The binder, a nanobody, covers a mostly helical surface of an AA1-like domain-containing protein from Cryptococcus, together with an adjoining loop that carries two phenylalanines.

Target sequence: MLFNAPALFTTTLLALTASTSPVSAIDYRLLANKPGSGSIESFKISFKTQCPFFNPTNNTDANHRSTFFVPGDWQGQNTDSKALVYCTYTNPNGTVFAVTRELVNSLGGSFA

Starting nanobody: EVQLVESGGGLVQPGGSLRLSCAASGFTFSLLVMSWVRQAPGKGLEWIGRIILNGNIKYNPSLKSLVTISRDNSKNTLYLQMNSLRAEDTATYYCATKVHDDESAEYREYWGQGTTVTVSS

The two are predicted to dock like this:
């Protein structure tokens, strides 16, 4: 099993023993269903390819902030059909917004 | 793998018009982020514009009045319409795209070989 930084081990152990910190960053993850056609891998490639360039309007000066795609649901199951995802941008004034729903829908995916 | 082939270049008189095509294969065309780029002789690359998944187009502001980007998903083809051409528009024109490569966690760039436009009286 791969682990990420202390947060992964902290989540595993601290979910048994500790609460989350109130200073945690906003969790932008949404649970998406892959498109009816194609694989979860093609969905991942398409999502990661489009996210840095996906602006629903021509008029925003926002810049791409981050892309996240991990196959599976909140329990780590259904890795061939579902994923936790987000695609975020930063406005010139520093505020963050997500285009995740628009991007998933444009790729032919859905939400529960 | 993605393959891009430009066509439609040639000799054109000043004030003329030309439509370039970029045929794409090896990936679902409508899911590509596609760009036009040009290079005049002895000069660097100049970005012309880009079209994304939802059809939104961003242009280089200095070229916006001279060009129109469009695509036909049923033909897997990207277009560049150029009007009122001048000698300074003489260049090799390329289409390009990026696709995420999950194994390397990087984007792979794919370029066509280019099509040459010469504007001369």
């Amino acid at each position: 099993m791969l682990f990420n930084a202390p947060a992964l081990f902290t989540t595993t152990l601290l979910a048994l023993t500790a609460s989350t910190s109130p200073v945690s960053a906003i969790d932008y993850r949404l649970l998406a269903n892959k498109p009816g056609s194609g694989s979860i891998e093609s969905f991942k490639i398409s999502f990661k390819t489009q996210c840095p360039f996906f602006n629903p309007t021509n008029n925003t000066d926002a810049n791409h902030r981050s892309t996240f795609f991990v196959p599976g649901d909140w329990q780590g199951q259904n890795t061939d059909s579902k994923a936790l995802v987000y695609c975020t941008y930063t406005n010139p004034n520093g505020t963050v917004f997500a285009v995740t729903r628009e991007l998933v829908n444009s790729l032919g995916g859905s939400f529960a | 793998e993605v393959q891009l082939v430009e066509s439609g270049g040639g000799l054109v008189q000043p004030g003329g018009s030309l439509r370039l095509s970029c045929a794409a294969s090896g990936f679902t065309f409508s899911l590509l982020v596609m760009s036009w780029v040009r290079q005049a002789p002895g000069k660097g690359l100049e970005w012309i514009g880009r079209i994304i998944l939802n059809g939104n187009i961003k242009y280089n502001p200095s070229l916006k009045s001279l060009v129109t980007i469009s695509r036909d998903n049923s033909k897997n083809t990207l277009y560049l319409q150029m009007n009122s051409l001048r000698a300074e528009d003489t260049a090799t024109y390329y289409c390009a795209t990026k696709v995420h490569d999950d194994e390397s966690a990087e984007y792979r760039e794919y370029w066509g070989q280019g099509t040459t436009v010469t504007v001369s009286s």

All structures and effects described here come from computation, and none has been measured in the laboratory. Each trial modifies the template, meaning the best design so far, and is compared with it. Substitutions are always in the binder, and numbering is sequential along each chain, with no antibody scheme.

## Trial 1: positions 50, 52 and 57

Changing R to I at position 50, I to L at 52 and I to Y at 57 is expected to reduce affinity. Of these CDR2 residues, I52 rests against target F53 and F54, while R50 and I57 only graze target F53 and N58, respectively. The variant cannot be placed reliably, and the three effects cannot be separated.

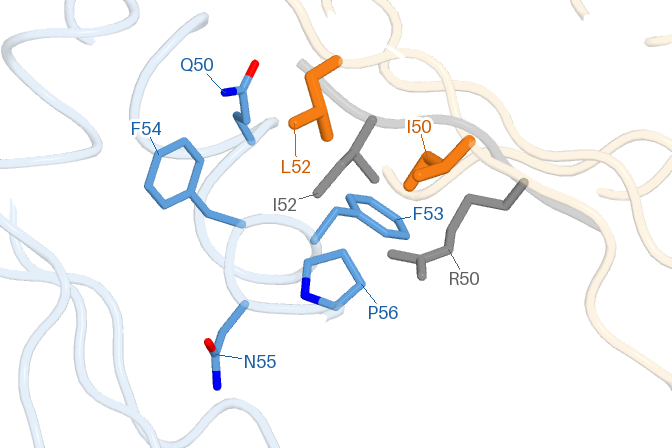
I to L at 52 and R to I at 50 near target F53 and F54, with old side chains gray, new ones orange and target residues blue. The close-ups each come from a single predicted structure, whose polar contacts are dashed; the text follows the consensus of the predictions, so the two can differ.

## Trial 2: positions 32, 50 and 107

Together, L to T at position 32, R to T at 50 and Y to F at 107 are expected to reduce affinity. Binder L32 and R50 make marginal contact, whereas Y107 in CDR3 lies against target K48 and T49 and hydrogen-bonds to the K48 backbone. Phenylalanine lacks tyrosine's hydroxyl, but no dependable complex emerges, and any of the substitutions could be responsible.

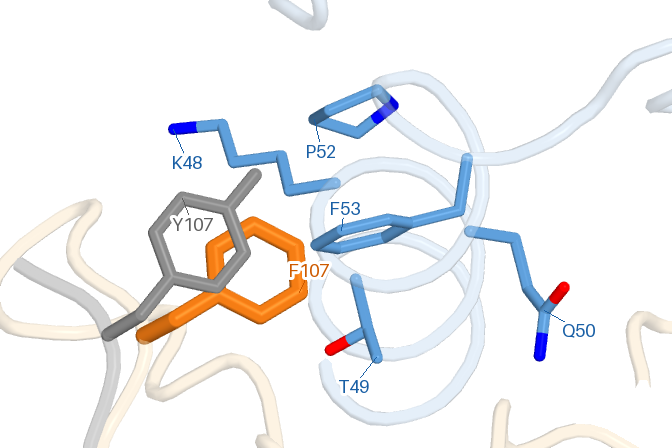
Y to F at 107, overlaid on the template's pose near target K48 and T49.

## Trial 3: positions 27, 53 and 56

This trial combines F to L at position 27, L to N at 53 and N to S at 56, and is expected to reduce affinity. In the template, F27 meets target I45, L53 nestles among target Q50, F54, S106 and L107, and N56 hydrogen-bonds to the target P56 backbone. The new contacts are uncertain, although a polar amide may suit the largely nonpolar site around position 53 poorly.

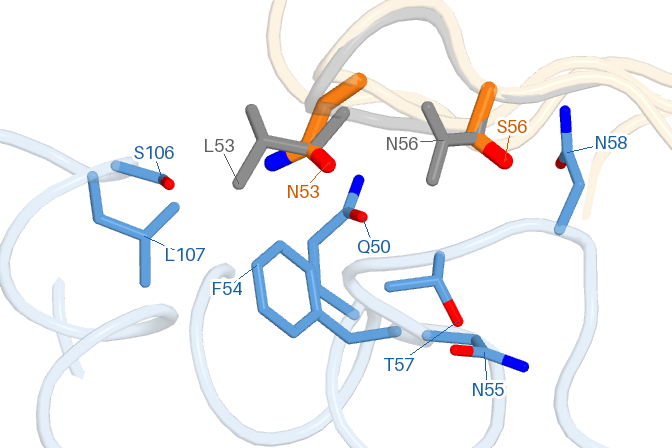
L to N at 53 and N to S at 56, overlaid on the template's pose near target Q50, F54 and N55.

## Trial 4: position 102

D to L at position 102 is expected to reduce affinity. This CDR3 aspartate forms salt bridges with target K44 and K48, although it also sits near the like-charged target E41. Losing those bridges may be costly in this particular template, but no trustworthy model shows what leucine does instead.

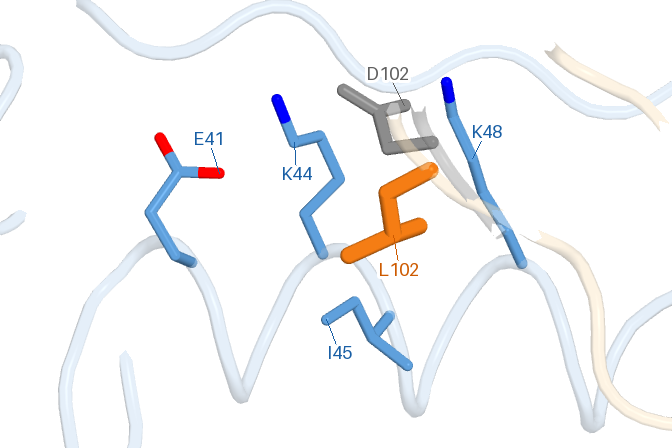
D to L at 102, overlaid on the template's pose near target E41, K44 and K48.

## Trial 5: position 52

The substitution I to S at position 52 is expected to reduce affinity. Isoleucine offers a nonpolar surface to the rings of target F53 and F54. The variant's placement is unresolved, but small, polar serine probably cannot cover them as well.

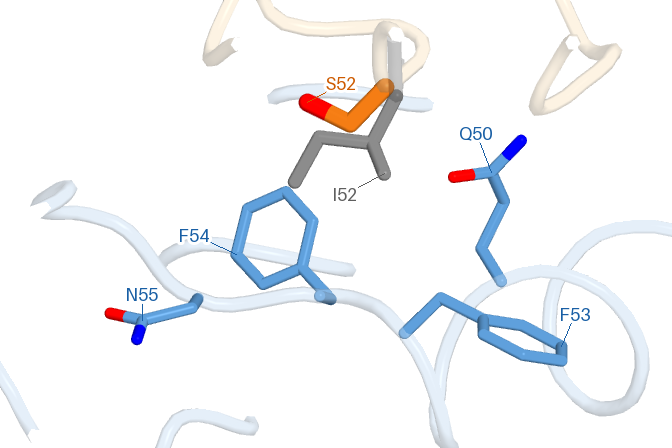
I to S at 52, overlaid on the template's pose near target F53 and F54.

## Trial 6: position 31

In CDR1, L to P at position 31 is expected to reduce affinity. The leucine makes a backbone hydrogen bond with target Q50. Proline restricts the backbone and has no amide hydrogen, so it may disturb that bond, though the modelled complex is too uncertain to confirm this.

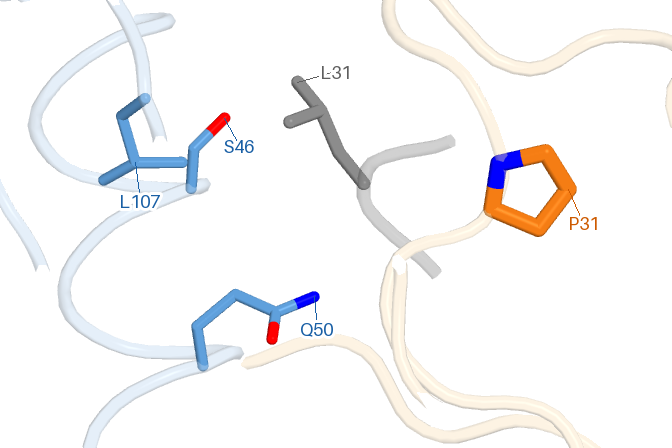
L to P at 31, overlaid on the template's pose near target S46, Q50 and L107.

## Trial 7: position 53

Changing L to T at position 53 is expected to reduce affinity. The leucine makes a backbone hydrogen bond with target Q50 and fills the space beside target F54, S106 and L107. No reliable arrangement is found for threonine, whose hydroxyl may be unfavorable among the nonpolar groups there.

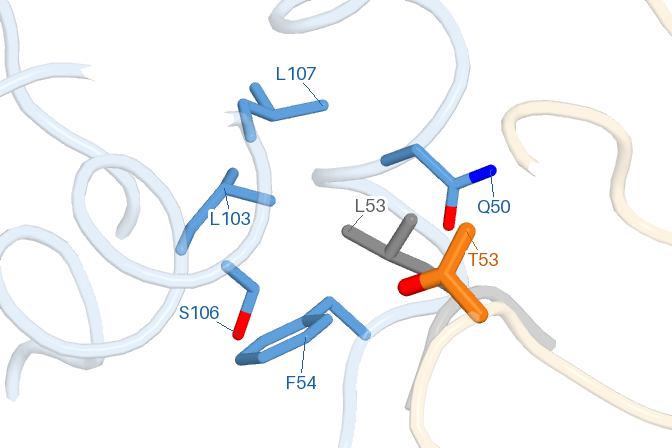
L to T at 53, overlaid on the template's pose near target Q50, F54 and L107.

## Trial 8: position 100

In CDR3, H to Q at position 100 is expected to reduce affinity. The histidine lies against target K48 and T49, with a backbone hydrogen bond to T49. Glutamine's contacts cannot be assigned, but its flexible chain may be a poor replacement for a flat ring.

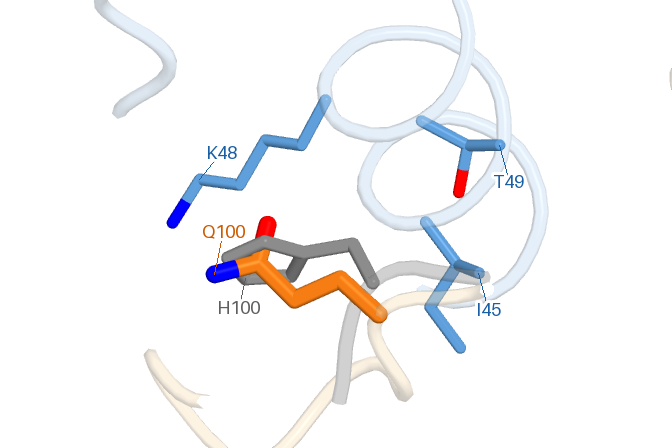
H to Q at 100, overlaid on the template's pose near target I45, K48 and T49.

## Trial 9: position 32

L to Y at position 32 is expected to reduce affinity. This CDR1 leucine only brushes target Q50, and the variant has no well-defined position on the target. The contacts do not explain the result.

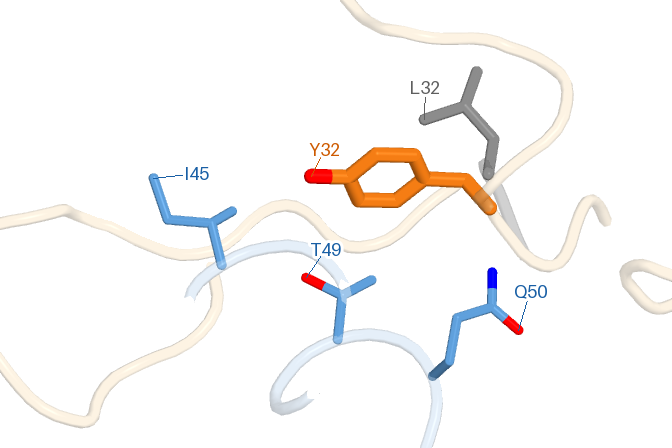
L to Y at 32, overlaid on the template's pose near target I45, T49 and Q50.

## Trial 10: position 33

The substitution V to F at position 33 is expected to reduce affinity. This CDR1 valine sits directly against target F53. A much larger side chain might crowd that ring, although there is no dependable structure in which to check.

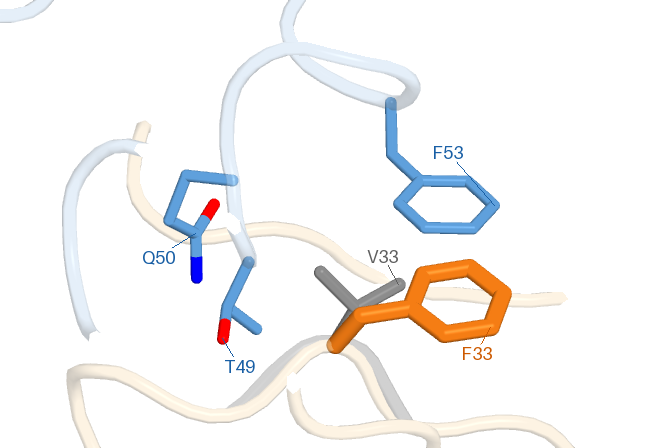
V to F at 33, overlaid on the template's pose near target T49, Q50 and F53.

## Trial 11: position 107

Changing Y to D at position 107 is expected to reduce affinity. The tyrosine leans on target K48 and T49 and reaches the K48 backbone. Aspartate's contacts remain unclear, but a short, charged side chain probably lacks the nonpolar bulk useful here.

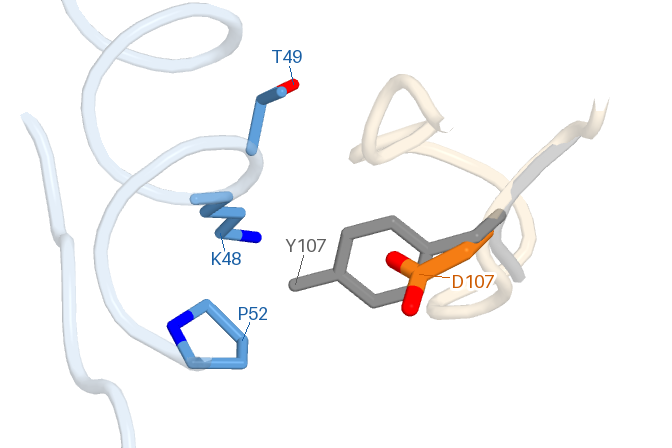
Y to D at 107, overlaid on the template's pose near target K48, T49 and P52.

## Trial 12: positions 33, 50 and 57

Combined, V to T at position 33, R to D at 50 and I to T at 57 are expected to reduce affinity. Binder V33 and, more faintly, R50 touch target F53, while I57 skims target N58. A hydroxyl and a carboxylate may be poor neighbors for that ring, but the pose is uncertain and no single cause is isolated. The starting design remains the template.

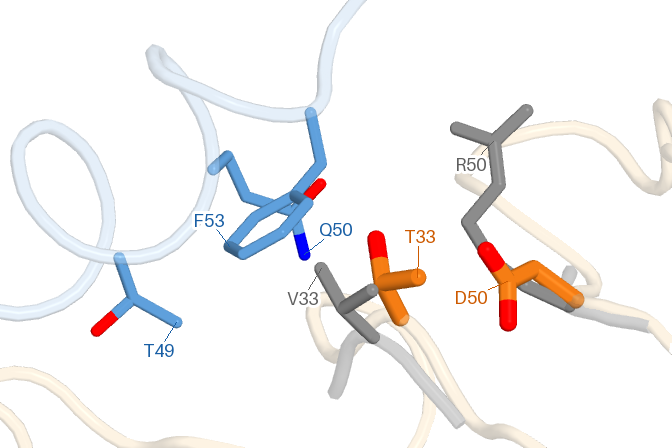
V to T at 33 and R to D at 50, overlaid on the template's pose near target T49, Q50 and F53.

## Trial 13: position 100

H to Y at position 100 is expected to enhance affinity greatly. Tyrosine keeps histidine's contacts with target K48 and T49, including the backbone hydrogen bond. Elsewhere, binder V33 gains target Q50, binder D102 gains target I45 but loses its salt bridge to K48, and binder Y107 leaves target T49.

Given the glutamine result, a broad aromatic ring plausibly suits this helical surface, though the contacts alone do not explain so large a gain. Y100 is carried forward.

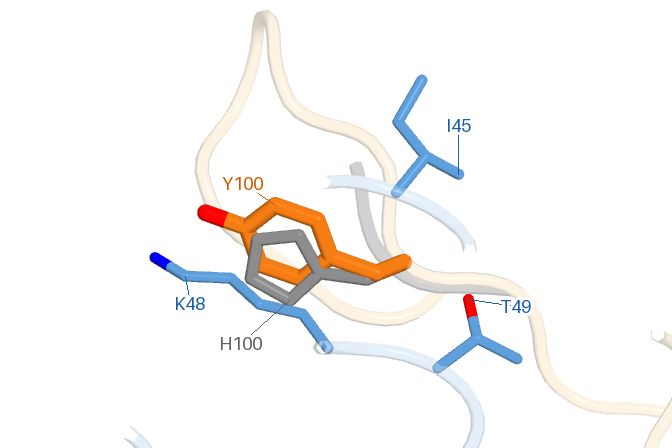
H to Y at 100 beside target I45, K48 and T49.

## Trial 14: position 27

In CDR1, F to T at position 27 is expected to leave affinity about unchanged. Phenylalanine touches target I45, whereas threonine makes no consistent contact. Binder K98 settles against target F53, and binder N56 loses a hydrogen bond to the target N55 backbone. The ring at 27 appears dispensable, but the template keeps it.

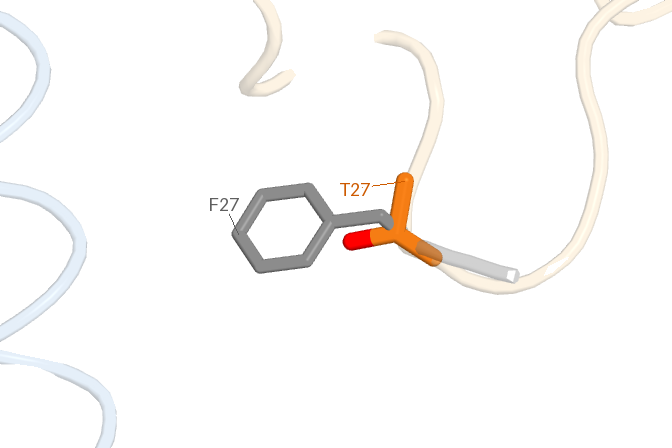
F to T at 27, with the template overlaid on the new pose and no target residue close enough to draw.

## Trial 15: position 102

Applied to the current template, D to L at position 102 is expected to enhance affinity. Aspartate here touches target I45 and forms a salt bridge only with K44. Leucine lies against target E41, K44 and I45, while binder Y100 loses packing with target T49 and binder N56 loses its bond to the target N55 backbone.

This reverses trial 4, and the two templates differ only at position 100. With the K48 bridge already gone, trading charge for nonpolar contact plausibly costs less. L102 joins the template.

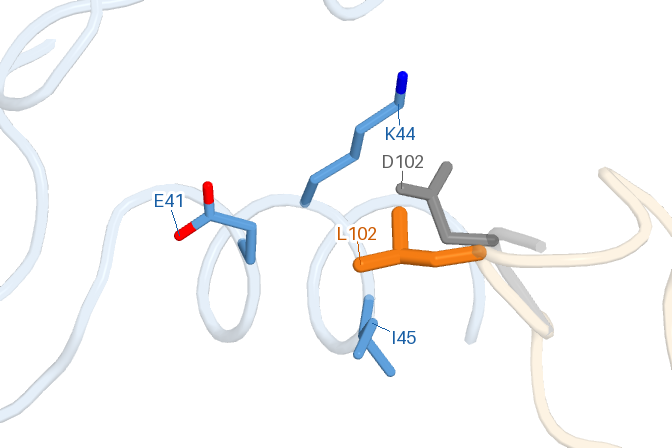
D to L at 102 beside target E41, K44 and I45.

## Trial 16: positions 53, 98 and 107

Together, L to V at position 53, K to P at 98 and Y to L at 107 are expected to enhance affinity. Valine preserves leucine's contacts with target Q50, F54, S106 and L107. In CDR3, proline rests on target F53, which lysine only grazed, and the new leucine meets the same ring in place of tyrosine's packing and hydrogen bond with target K48.

Binder L31 also gains target L107, and binder Y100 gains packing with target I45 and T49. Fuller nonpolar enclosure of target F53 is a possible explanation, but no substitution can be credited alone. All three are carried forward.

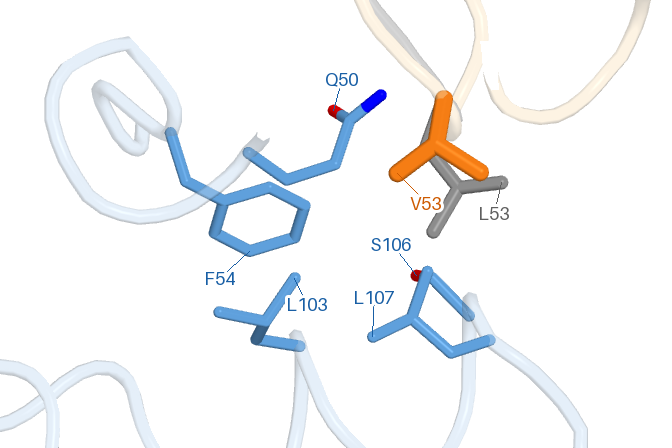
L to V at 53, with the template overlaid on the new pose near target Q50, F54, S106 and L107.

## Trial 17: position 97

T to R at position 97 is expected to reduce affinity. Neither residue at this CDR3 position contacts the target consistently. However, the pose shifts, separating binder F27 from target I45 and binder V33 from target T49, which suggests an indirect effect of the long, charged side chain. T97 is retained.

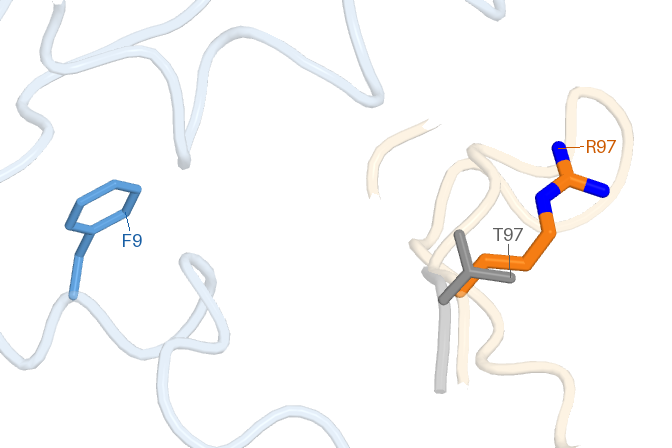
T to R at 97, shown with target F9.

## Trial 18: position 31

Changing L to F at position 31 is expected to have little effect on affinity. Phenylalanine keeps the backbone hydrogen bond with target Q50 and the contact with target L107, and also reaches target S46. As the pose moves, binder L32 gains a backbone hydrogen bond with Q50 and binder V53 loses target L107. These changes may offset each other, and L31 stays.

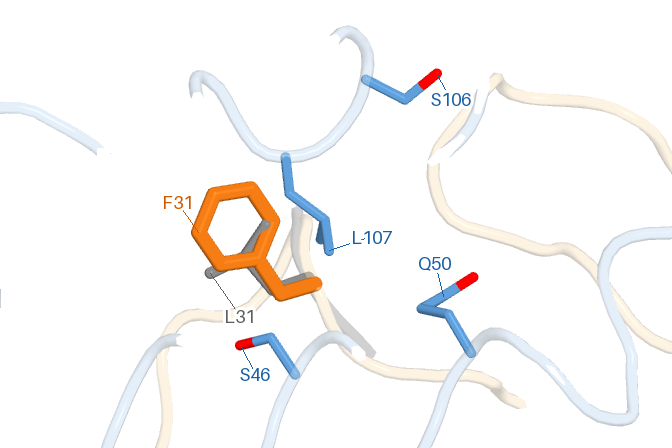
L to F at 31 beside target S46, Q50, S106 and L107.

## The best design and what the target favors

The best design is that of trial 16, which is expected to have far higher affinity than the start. It carries L to V at position 53, K to P at 98, H to Y at 100, D to L at 102 and Y to L at 107.

Final sequence: EVQLVESGGGLVQPGGSLRLSCAASGFTFSLLVMSWVRQAPGKGLEWIGRIIVNGNIKYNPSLKSLVTISRDNSKNTLYLQMNSLRAEDTATYYCATPVYDLESAELREYWGQGTTVTVSS

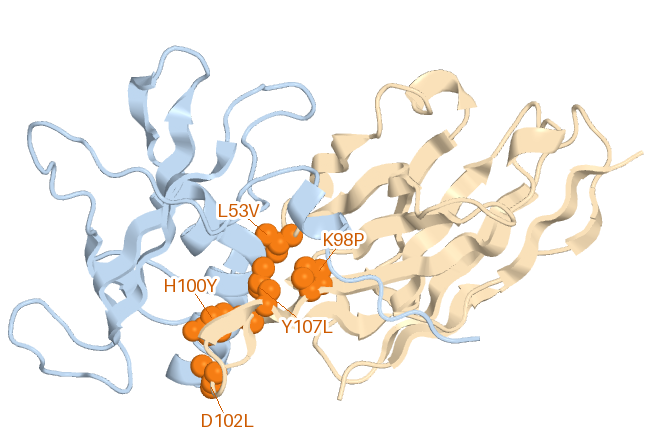
The whole final complex, with the target pale blue, the binder pale orange and side chains that differ from the start as orange spheres.

The predictions favor nonpolar side chains of modest size around target F53 and F54: valine at binder position 33, isoleucine at 52 and an aliphatic residue at 53, with V53, P98 and L107 supported as a set. Along the target helix, they favor tyrosine at binder position 100 over I45, K48 and T49 and, once that tyrosine is present, leucine at 102 against E41, K44 and I45. Backbone hydrogen bonds from binder positions 31 and 53 to target Q50, and from 100 to target T49, complete the core of the modelled interface.

The predictions disfavor polar replacements at binder positions 52 and 53, proline at 31, bulky aromatics at 32 and 33, arginine at 97, glutamine at 100 and aspartate at 107. They also lean toward keeping binder R50, which hydrogen-bonds to the target F53 backbone in the best design, although it is never varied alone.